The target is a HEAT repeat domain-containing protein from Thermomonosporaceae, or possibly one domain of it: MPEPRFARALERMRSQDPAEREKGFDFLREHADSYVDDLITAFTQEPDPDFRCLLLELIAEARDPRALPVLTRHLDTPDPDDPLQFWAVRGLEMLDTPEAHRALTQARAQGLIL

The starting binder is an antibody Fv: VH: QVQLQESGPGLVKPSETLSLTCTVSGFSKKSFSWHWVRQAPGKGLEWLGVIKKGGTTNYNTPFTSRLTISVDTSKNQFSLKLSSVTAADTAVYYCARIYQLGLAHWGQGTLVTVSS VL: EIVLTQSPDFQSVTPKEKVTITCRASQSIRKFLHWYQQKPDQSPKLLIKHAEFLESGIPSRFSGSGSGTDFTLTINSLEAEDAATYYCQQDHSYPYTFGQGTKLEIK

This is the structural model for those sequences.
Amino acid sequence: MPEPRFARALERMRSQDPAEREKGFDFLREHADSYVDDLITAFTQEPDPDFRCLLLELIAEARDPRALPVLTRHLDTPDPDDPLQFWAVRGLEMLDTPEAHRALTQARAQGLIL
Amino acid sequence: QVQLQESGPGLVKPSETLSLTCTVSGFSKKSFSWHWVRQAPGKGLEWLGVIKKGGTTNYNTPFTSRLTISVDTSKNQFSLKLSSVTAADTAVYYCARIYQLGLAHWGQGTLVTVSS
Amino acid sequence: EIVLTQSPDFQSVTPKEKVTITCRASQSIRKFLHWYQQKPDQSPKLLIKHAEFLESGIPSRFSGSGSGTDFTLTINSLEAEDAATYYCQQDHSYPYTFGQGTKLEIK
Repeated sequence: MPEPRFARALERMRSQDPAEREKGFDFLREHADSYVDDLITAFTQEPDPDFRCLLLELIAEARDPRALPVLTRHLDTPDPDDPLQFWAVRGLEMLDTPEAHRALTQARAQGLIL
Repeated sequence: QVQLQESGPGLVKPSETLSLTCTVSGFSKKSFSWHWVRQAPGKGLEWLGVIKKGGTTNYNTPFTSRLTISVDTSKNQFSLKLSSVTAADTAVYYCARIYQLGLAHWGQGTLVTVSS
Repeated sequence: EIVLTQSPDFQSVTPKEKVTITCRASQSIRKFLHWYQQKPDQSPKLLIKHAEFLESGIPSRFSGSGSGTDFTLTINSLEAEDAATYYCQQDHSYPYTFGQGTKLEIK
């Protein structure tokens, strides 16, 4: 079950008021390391492409090894107009673990990224 | 390194079809979108349209009846055809591509002049 | 269609000054805004992507900020080589659009 503060912040990110959306995003960015599993679950279930990009950005900001599978999976994007690959690469760089570096090296060798 | 190069006639007569090719070399991925942008002399940048790897296109509104963007994947080439040209179509034409975010790679541009 | 309006259209600046260029979108584009630099007779060059991220190889004196409808490109200490025309561009919605451009000249 999602933590109540997480659920509220996520709801604010969907507000029609831009100021409320920014407050929700900023809260999760500041506390992303506390909500890693909730963020990954929300991302996996999210159908809206724009909202998926916001969630993946927050997952990258968490800098938590639990994100490695979801970040690695998005190194191979079918749509170059979708910024998910940017956040996958950035998130793996910020993780800075041997596993993250190997994932980036393999993706470059396969021609998936530059 | 990705390199893009536009080619085609520099001079086109009014009412005829402007035809350009963009040749891509270097880094290649299975999912690409390829864009055409133009710039009239002394003016700003104008997005013309895009073709995605699967053949889907999207054209800027003023060009929907005159513009065709196509791809030849066997040659790593993208083409632009703009029919019924006038002097207003005189511009430098660029091919460009998105990489991760934004139009990161651009060709050098080719000037096409529409003149009798 | 999303209209991007840049300000100012033109600015004459002294080296080492801080320069601020703004871009306003006619509706929210979240952070799907990019900044380009174009020098005479050259192709545009991507400077800032997704409102705030510096493209590889771009000097750190360039920065970007904003979200929604209001965006800013900042050059913290202008150098002579920064004389160019600057464009914002959105890829939030088709058709993609550019701002009208901001020309910077050196005094």

The site is largely helical, with hydrophobic side chains such as Phe86 and Trp87 among charged ones, and includes an acidic loop from Pro78 to Asp82 and the terminal Ile113 and Leu114. Antibody residues are marked HC (heavy chain) or LC (light chain) and numbered sequentially along each chain; unmarked residues belong to the target. All structures are modeled, and every effect on binding is predicted from them rather than measured.

Round 1 makes HC Tyr99→Pro in CDR-H3, where the tyrosine rests against Leu114 and hydrogen-bonds to its backbone. The variant ranks far lower than the starting design and has no reliable pose. Proline lacks the aromatic ring and hydroxyl, and may also distort the loop.

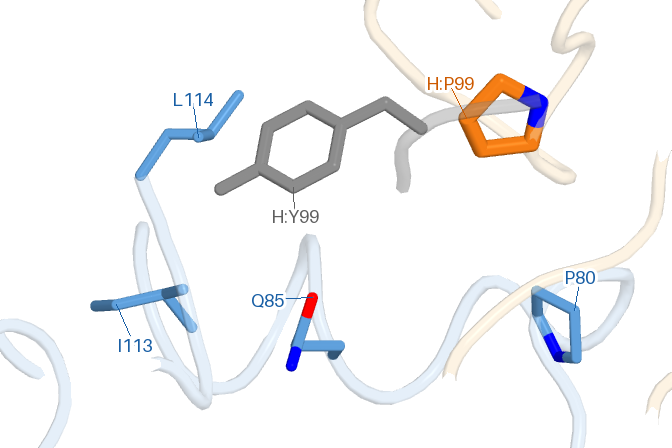
HC Tyr99→Pro overlaid near Ile113 and Leu114, with the old side chain gray, the new one orange and target residues blue. Throughout, dashed lines are the polar contacts of just the one model drawn; some don't hold up in repeat predictions, and the text doesn't count them.

Round 2 pairs LC His50→Asp, at a CDR-L2 contact with Trp87, with LC Tyr96→Trp, at a CDR-L3 position without steady contact. Predicted binding is greatly reduced, and the pose is uncertain. Aspartate may suit an aromatic neighbor poorly, but either mutation could be responsible.

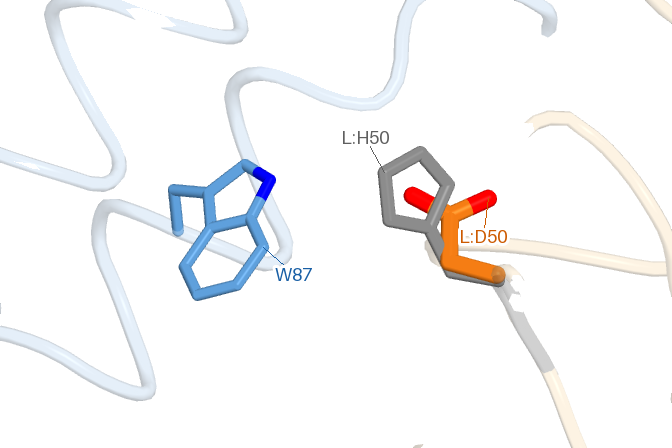
LC His50→Asp overlaid beside Trp87.

Round 3 combines LC Phe53→Asn with LC Tyr96→His. The CDR-L2 phenylalanine lies against Phe86, Trp87 and Arg90. This pair scores far below the start and cannot be placed with confidence. Loss of the phenyl ring is a plausible cause, though it is not isolated here.

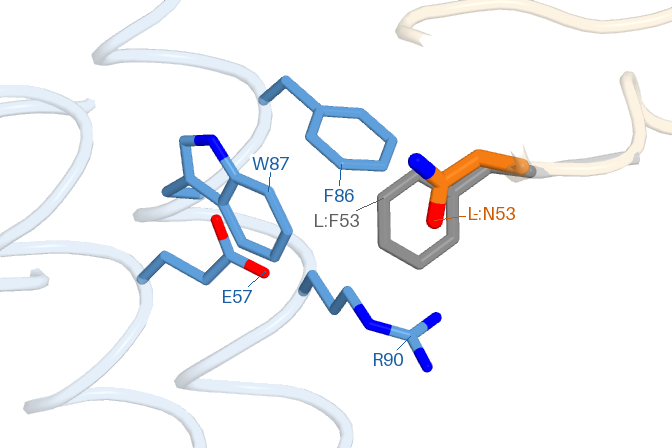
LC Phe53→Asn overlaid near Phe86, Trp87 and Arg90.

In round 4, HC Tyr99→Trp alters the Leu114 contact, while HC Leu101→Met replaces a CDR-H3 side chain touching Pro83 and Phe86. The variant is far less likely to bind, by the model. No dependable pose emerges; both replacements remain hydrophobic, so shape may matter at one or both positions.

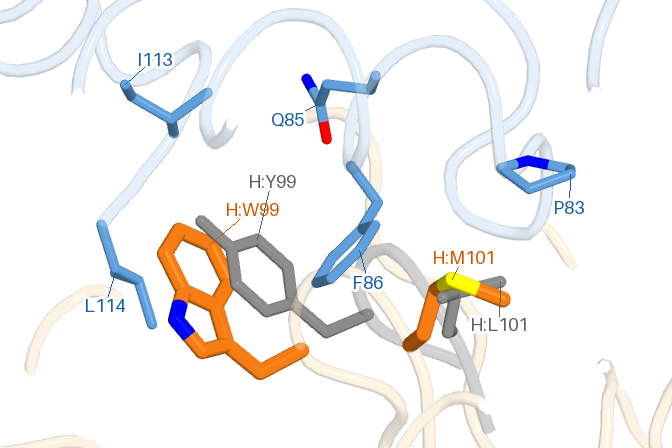
HC Tyr99→Trp and HC Leu101→Met with Pro83, Phe86 and Leu114.

Round 5 joins HC Lys30→Val, at a CDR-H1 position with no steady partner, to HC Gln100→Ile, at a CDR-H3 contact with Phe86. It ranks far lower than the start. With the pose unresolved, the contacts offer no explanation.

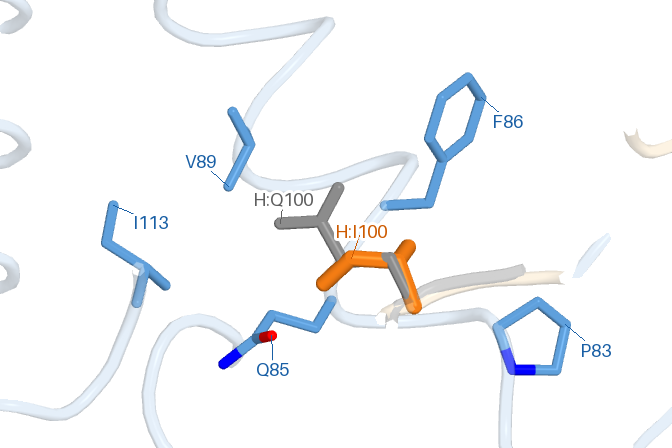
HC Gln100→Ile overlaid near Gln85, Phe86 and Val89.

Round 6 introduces HC Ser33→Arg, where the CDR-H1 serine hydrogen-bonds to Asp81, and LC Phe53→Ile, beside Phe86, Trp87 and Arg90. Predicted binding is sharply reduced, with no trustworthy pose. Arginine may be too bulky despite its complementary charge, or isoleucine may substitute poorly for a flat ring.

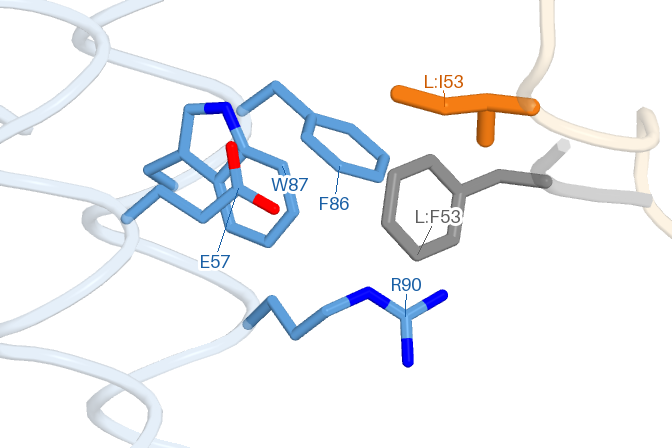
LC Phe53→Ile with Phe86, Trp87 and Arg90.

Round 7 changes that same ring alone, through LC Phe53→Met. The variant scores far below the start, and its placement is uncertain. Hydrophobicity by itself appears insufficient against this aromatic patch.

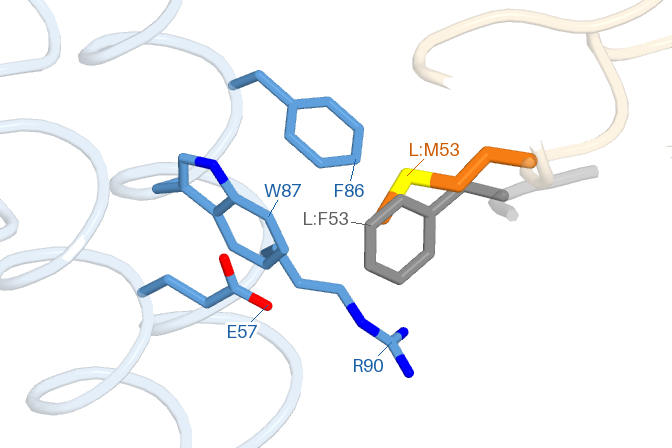
LC Phe53→Met with Phe86, Trp87 and Arg90.

Round 8 tries LC Phe53→Ser at the same contact. It is predicted to bind more weakly than the start, which remains the best design so far. Serine touches Phe86 but loses Trp87 and Arg90, which probably accounts for the drop. The contacts do not explain why it costs less than methionine.

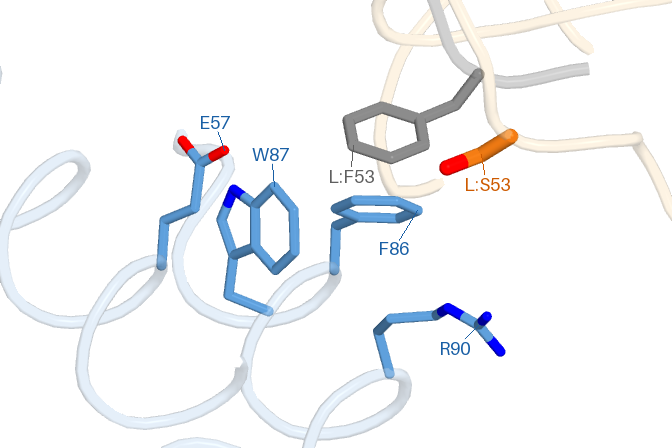
LC Phe53→Ser with Phe86, Trp87 and Arg90.

Round 9 makes LC Arg30→Leu and LC Lys31→Arg in CDR-L1. The original arginine only grazes Leu54, and the lysine sits near the similarly charged Arg29. The variant ranks far higher than the start, and both mutations are carried forward. LC Leu30 nestles against Glu22, Phe25 and Leu54, while LC Arg31, though still near Arg29, forms salt bridges with Glu57 and Glu61. LC Ser28 also gains contact with Pro18 and a hydrogen bond to Glu22. Leucine probably suits the nonpolar patch better than a charged residue, and arginine's broad guanidinium group can engage neighboring carboxylates, but their contributions cannot be separated.

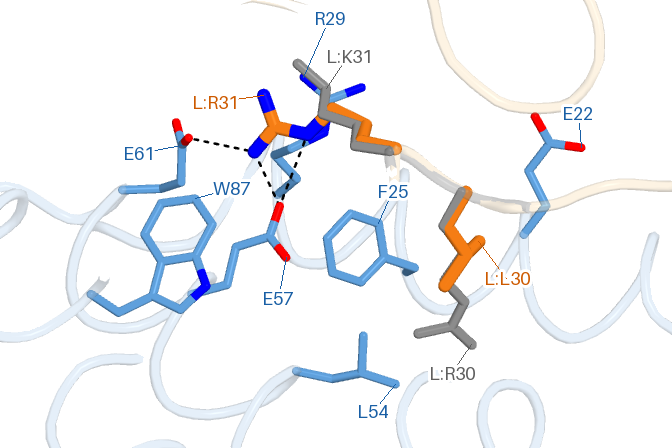
LC Arg30→Leu and LC Lys31→Arg overlaid among Glu22, Phe25, Arg29, Leu54, Glu57 and Glu61.

Round 10 couples HC Arg97→Tyr, at a CDR-H3 residue that brushes Pro80, with LC Lys49→Val, at a framework contact with Phe86. The pair scores far below the round 9 design and yields no convincing pose. Valine may be too short to reach Phe86, or tyrosine may disturb the base of CDR-H3.

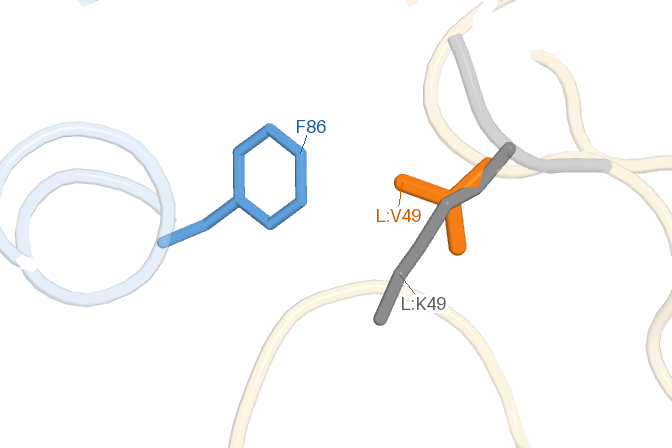
LC Lys49→Val beside Phe86.

Round 11 makes HC Ser33→Asp, where serine now hydrogen-bonds to Asp81 through both backbone and side chain. Predicted binding is reduced. The backbone bond survives, but a carboxylate replaces the hydroxyl next to Asp81. Repulsion and the lost bond probably outweigh new contacts from HC Lys30 to Thr77, Pro78 and Pro80.

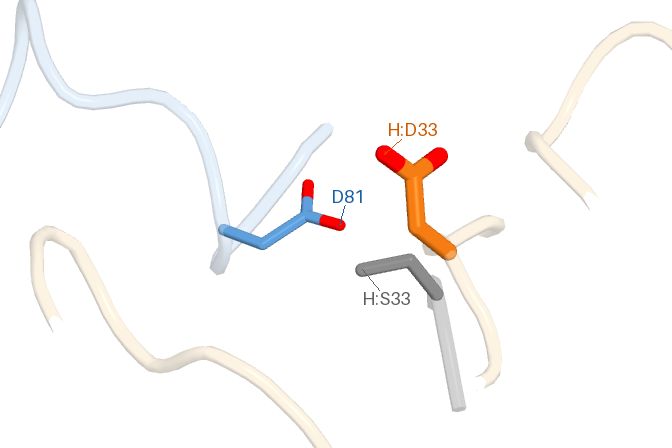
HC Ser33→Asp beside Asp81.

Round 12 combines HC Gln100→Leu and LC His50→Lys. In the best design so far, the glutamine touches Phe86 and hydrogen-bonds to Gln85 and, backbone to backbone, to Pro80; the histidine bonds to Glu57 and touches Trp87. The variant ranks lower. In a shifted pose, the leucine meets Gln85, Phe86 and Val89, and the lysine meets Phe86 and Trp87, but those hydrogen bonds and the LC Ser28 contacts disappear. A new salt bridge from HC Lys52 to Asp79 apparently fails to compensate.

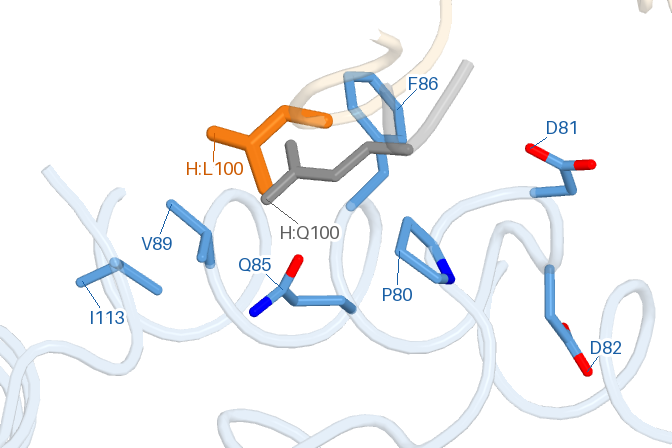
HC Gln100→Leu with Pro80, Gln85, Phe86 and Val89.

In round 13, HC Tyr99→Phe removes the hydroxyl from the ring lying against Leu114. The variant is predicted to bind much more weakly. Phenylalanine contacts Pro80 instead, which suggests that the hydroxyl helps hold the ring at the target's terminus, although the hydrogen bond to Leu114 is not present in every model with tyrosine.

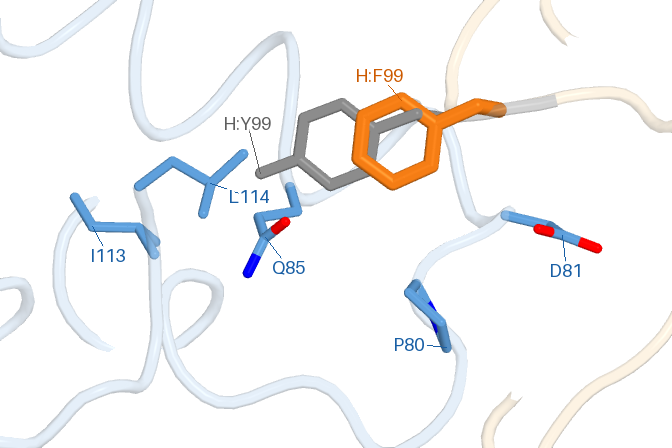
HC Tyr99→Phe with Pro80, Ile113 and Leu114.

Round 14 enlarges the side chain on Pro83 and Phe86 through HC Leu101→Trp. It scores far below the best design so far. The pose moves, tryptophan lies against Val89, and LC Ser28 and LC Leu30 lose Glu22. The indole seems too large for the space that leucine fills.

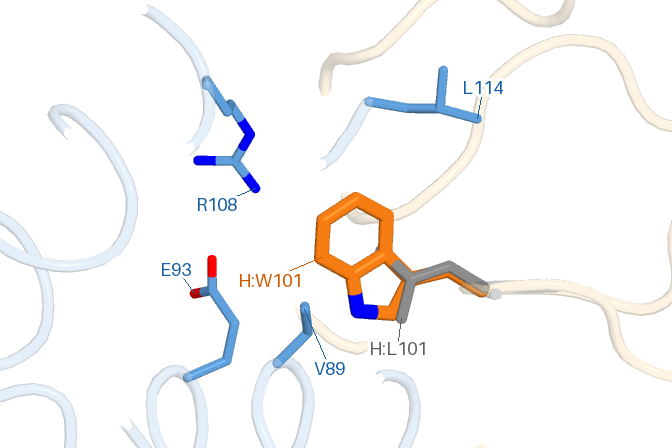
HC Leu101→Trp overlaid near Val89, Glu93, Arg108 and Leu114.

Round 15 makes LC His92→Tyr in CDR-L3, where histidine scarcely reaches Arg21. Predicted binding is improved, and the mutation is kept. Tyrosine both lies against Arg21 and hydrogen-bonds to it, probably because its longer side chain closes the gap.

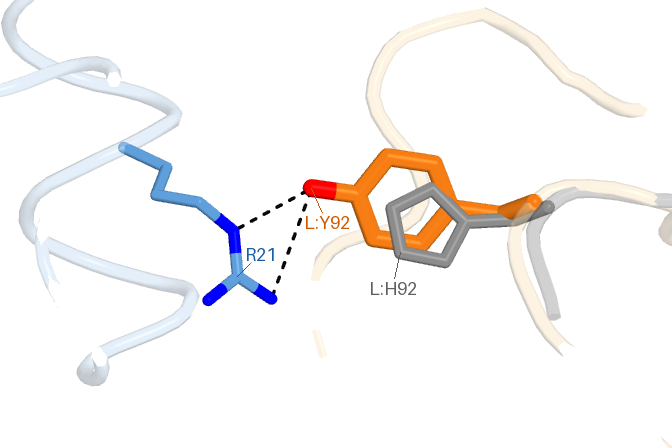
LC His92→Tyr beside Arg21.

Round 16 tests HC Ser31→Gly in CDR-H1, where serine now only skims the loop from Pro78 to Asp81. Predicted binding is essentially unchanged from round 15, and the mutation is not retained. Glycine grazes Asp79 and Pro80, while LC Phe32 gains contact with Cys53. The serine side chain appears to contribute little.

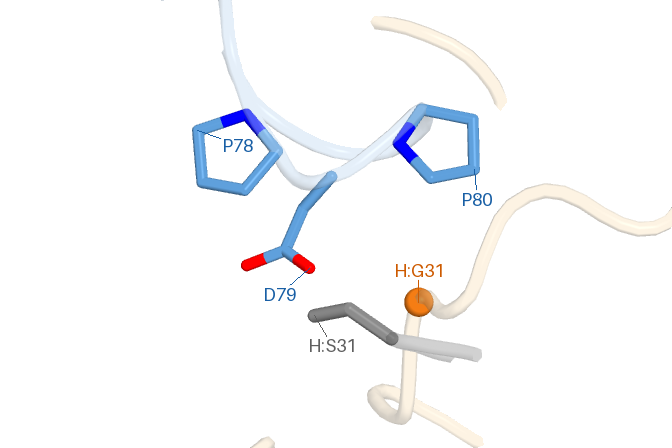
HC Ser31→Gly with Pro78, Asp79 and Pro80.

Round 17 adds a hydroxyl to the ring on Phe86, Trp87 and Arg90 through LC Phe53→Tyr. The variant ranks about level with the best design so far, which stays in place. Tyrosine preserves that packing and hydrogen-bonds to Glu61, and LC Arg31 gains contact with Phe25. The new bond may merely repay the cost of stripping water from the polar groups.

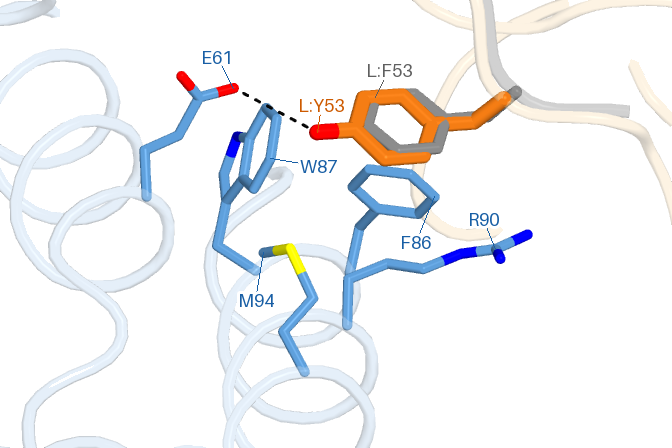
LC Phe53→Tyr with Glu61, Phe86, Trp87 and Arg90.

The best design overall comes from round 15, carries LC Arg30→Leu, LC Lys31→Arg and LC His92→Tyr, and ranks far higher than the start, with a confidently predicted interface: VH: QVQLQESGPGLVKPSETLSLTCTVSGFSKKSFSWHWVRQAPGKGLEWLGVIKKGGTTNYNTPFTSRLTISVDTSKNQFSLKLSSVTAADTAVYYCARIYQLGLAHWGQGTLVTVSS VL: EIVLTQSPDFQSVTPKEKVTITCRASQSILRFLHWYQQKPDQSPKLLIKHAEFLESGIPSRFSGSGSGTDFTLTINSLEAEDAATYYCQQDYSYPYTFGQGTKLEIK

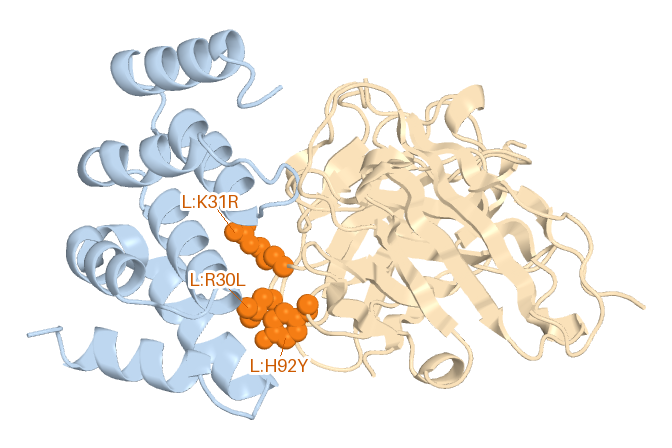
The final complex, with the target pale blue, the binder pale orange and side chains that differ from the start as orange spheres.

Against the target's helices, the predictions favor a light chain that matches both nonpolar and charged patches: leucine at LC 30 on Phe25 and Leu54, together with arginine at LC 31 for Glu57 and Glu61, and tyrosine at LC 92 for Arg21. They call for an aromatic ring, phenylalanine or tyrosine, at LC 53 over Phe86, Trp87 and Arg90. In the heavy chain they favor a small hydrogen-bond donor at HC 33 for Asp81, tyrosine at HC 99 for Leu114, and a leucine-sized side chain at HC 101 for Pro83 and Phe86. HC Gln100, LC Lys49 and LC His50 also seem worth keeping, although each is changed only alongside another mutation. The models disfavor negative charge beside Asp81, extra bulk at HC 101, and loss of either the HC 99 hydroxyl or the LC 53 ring.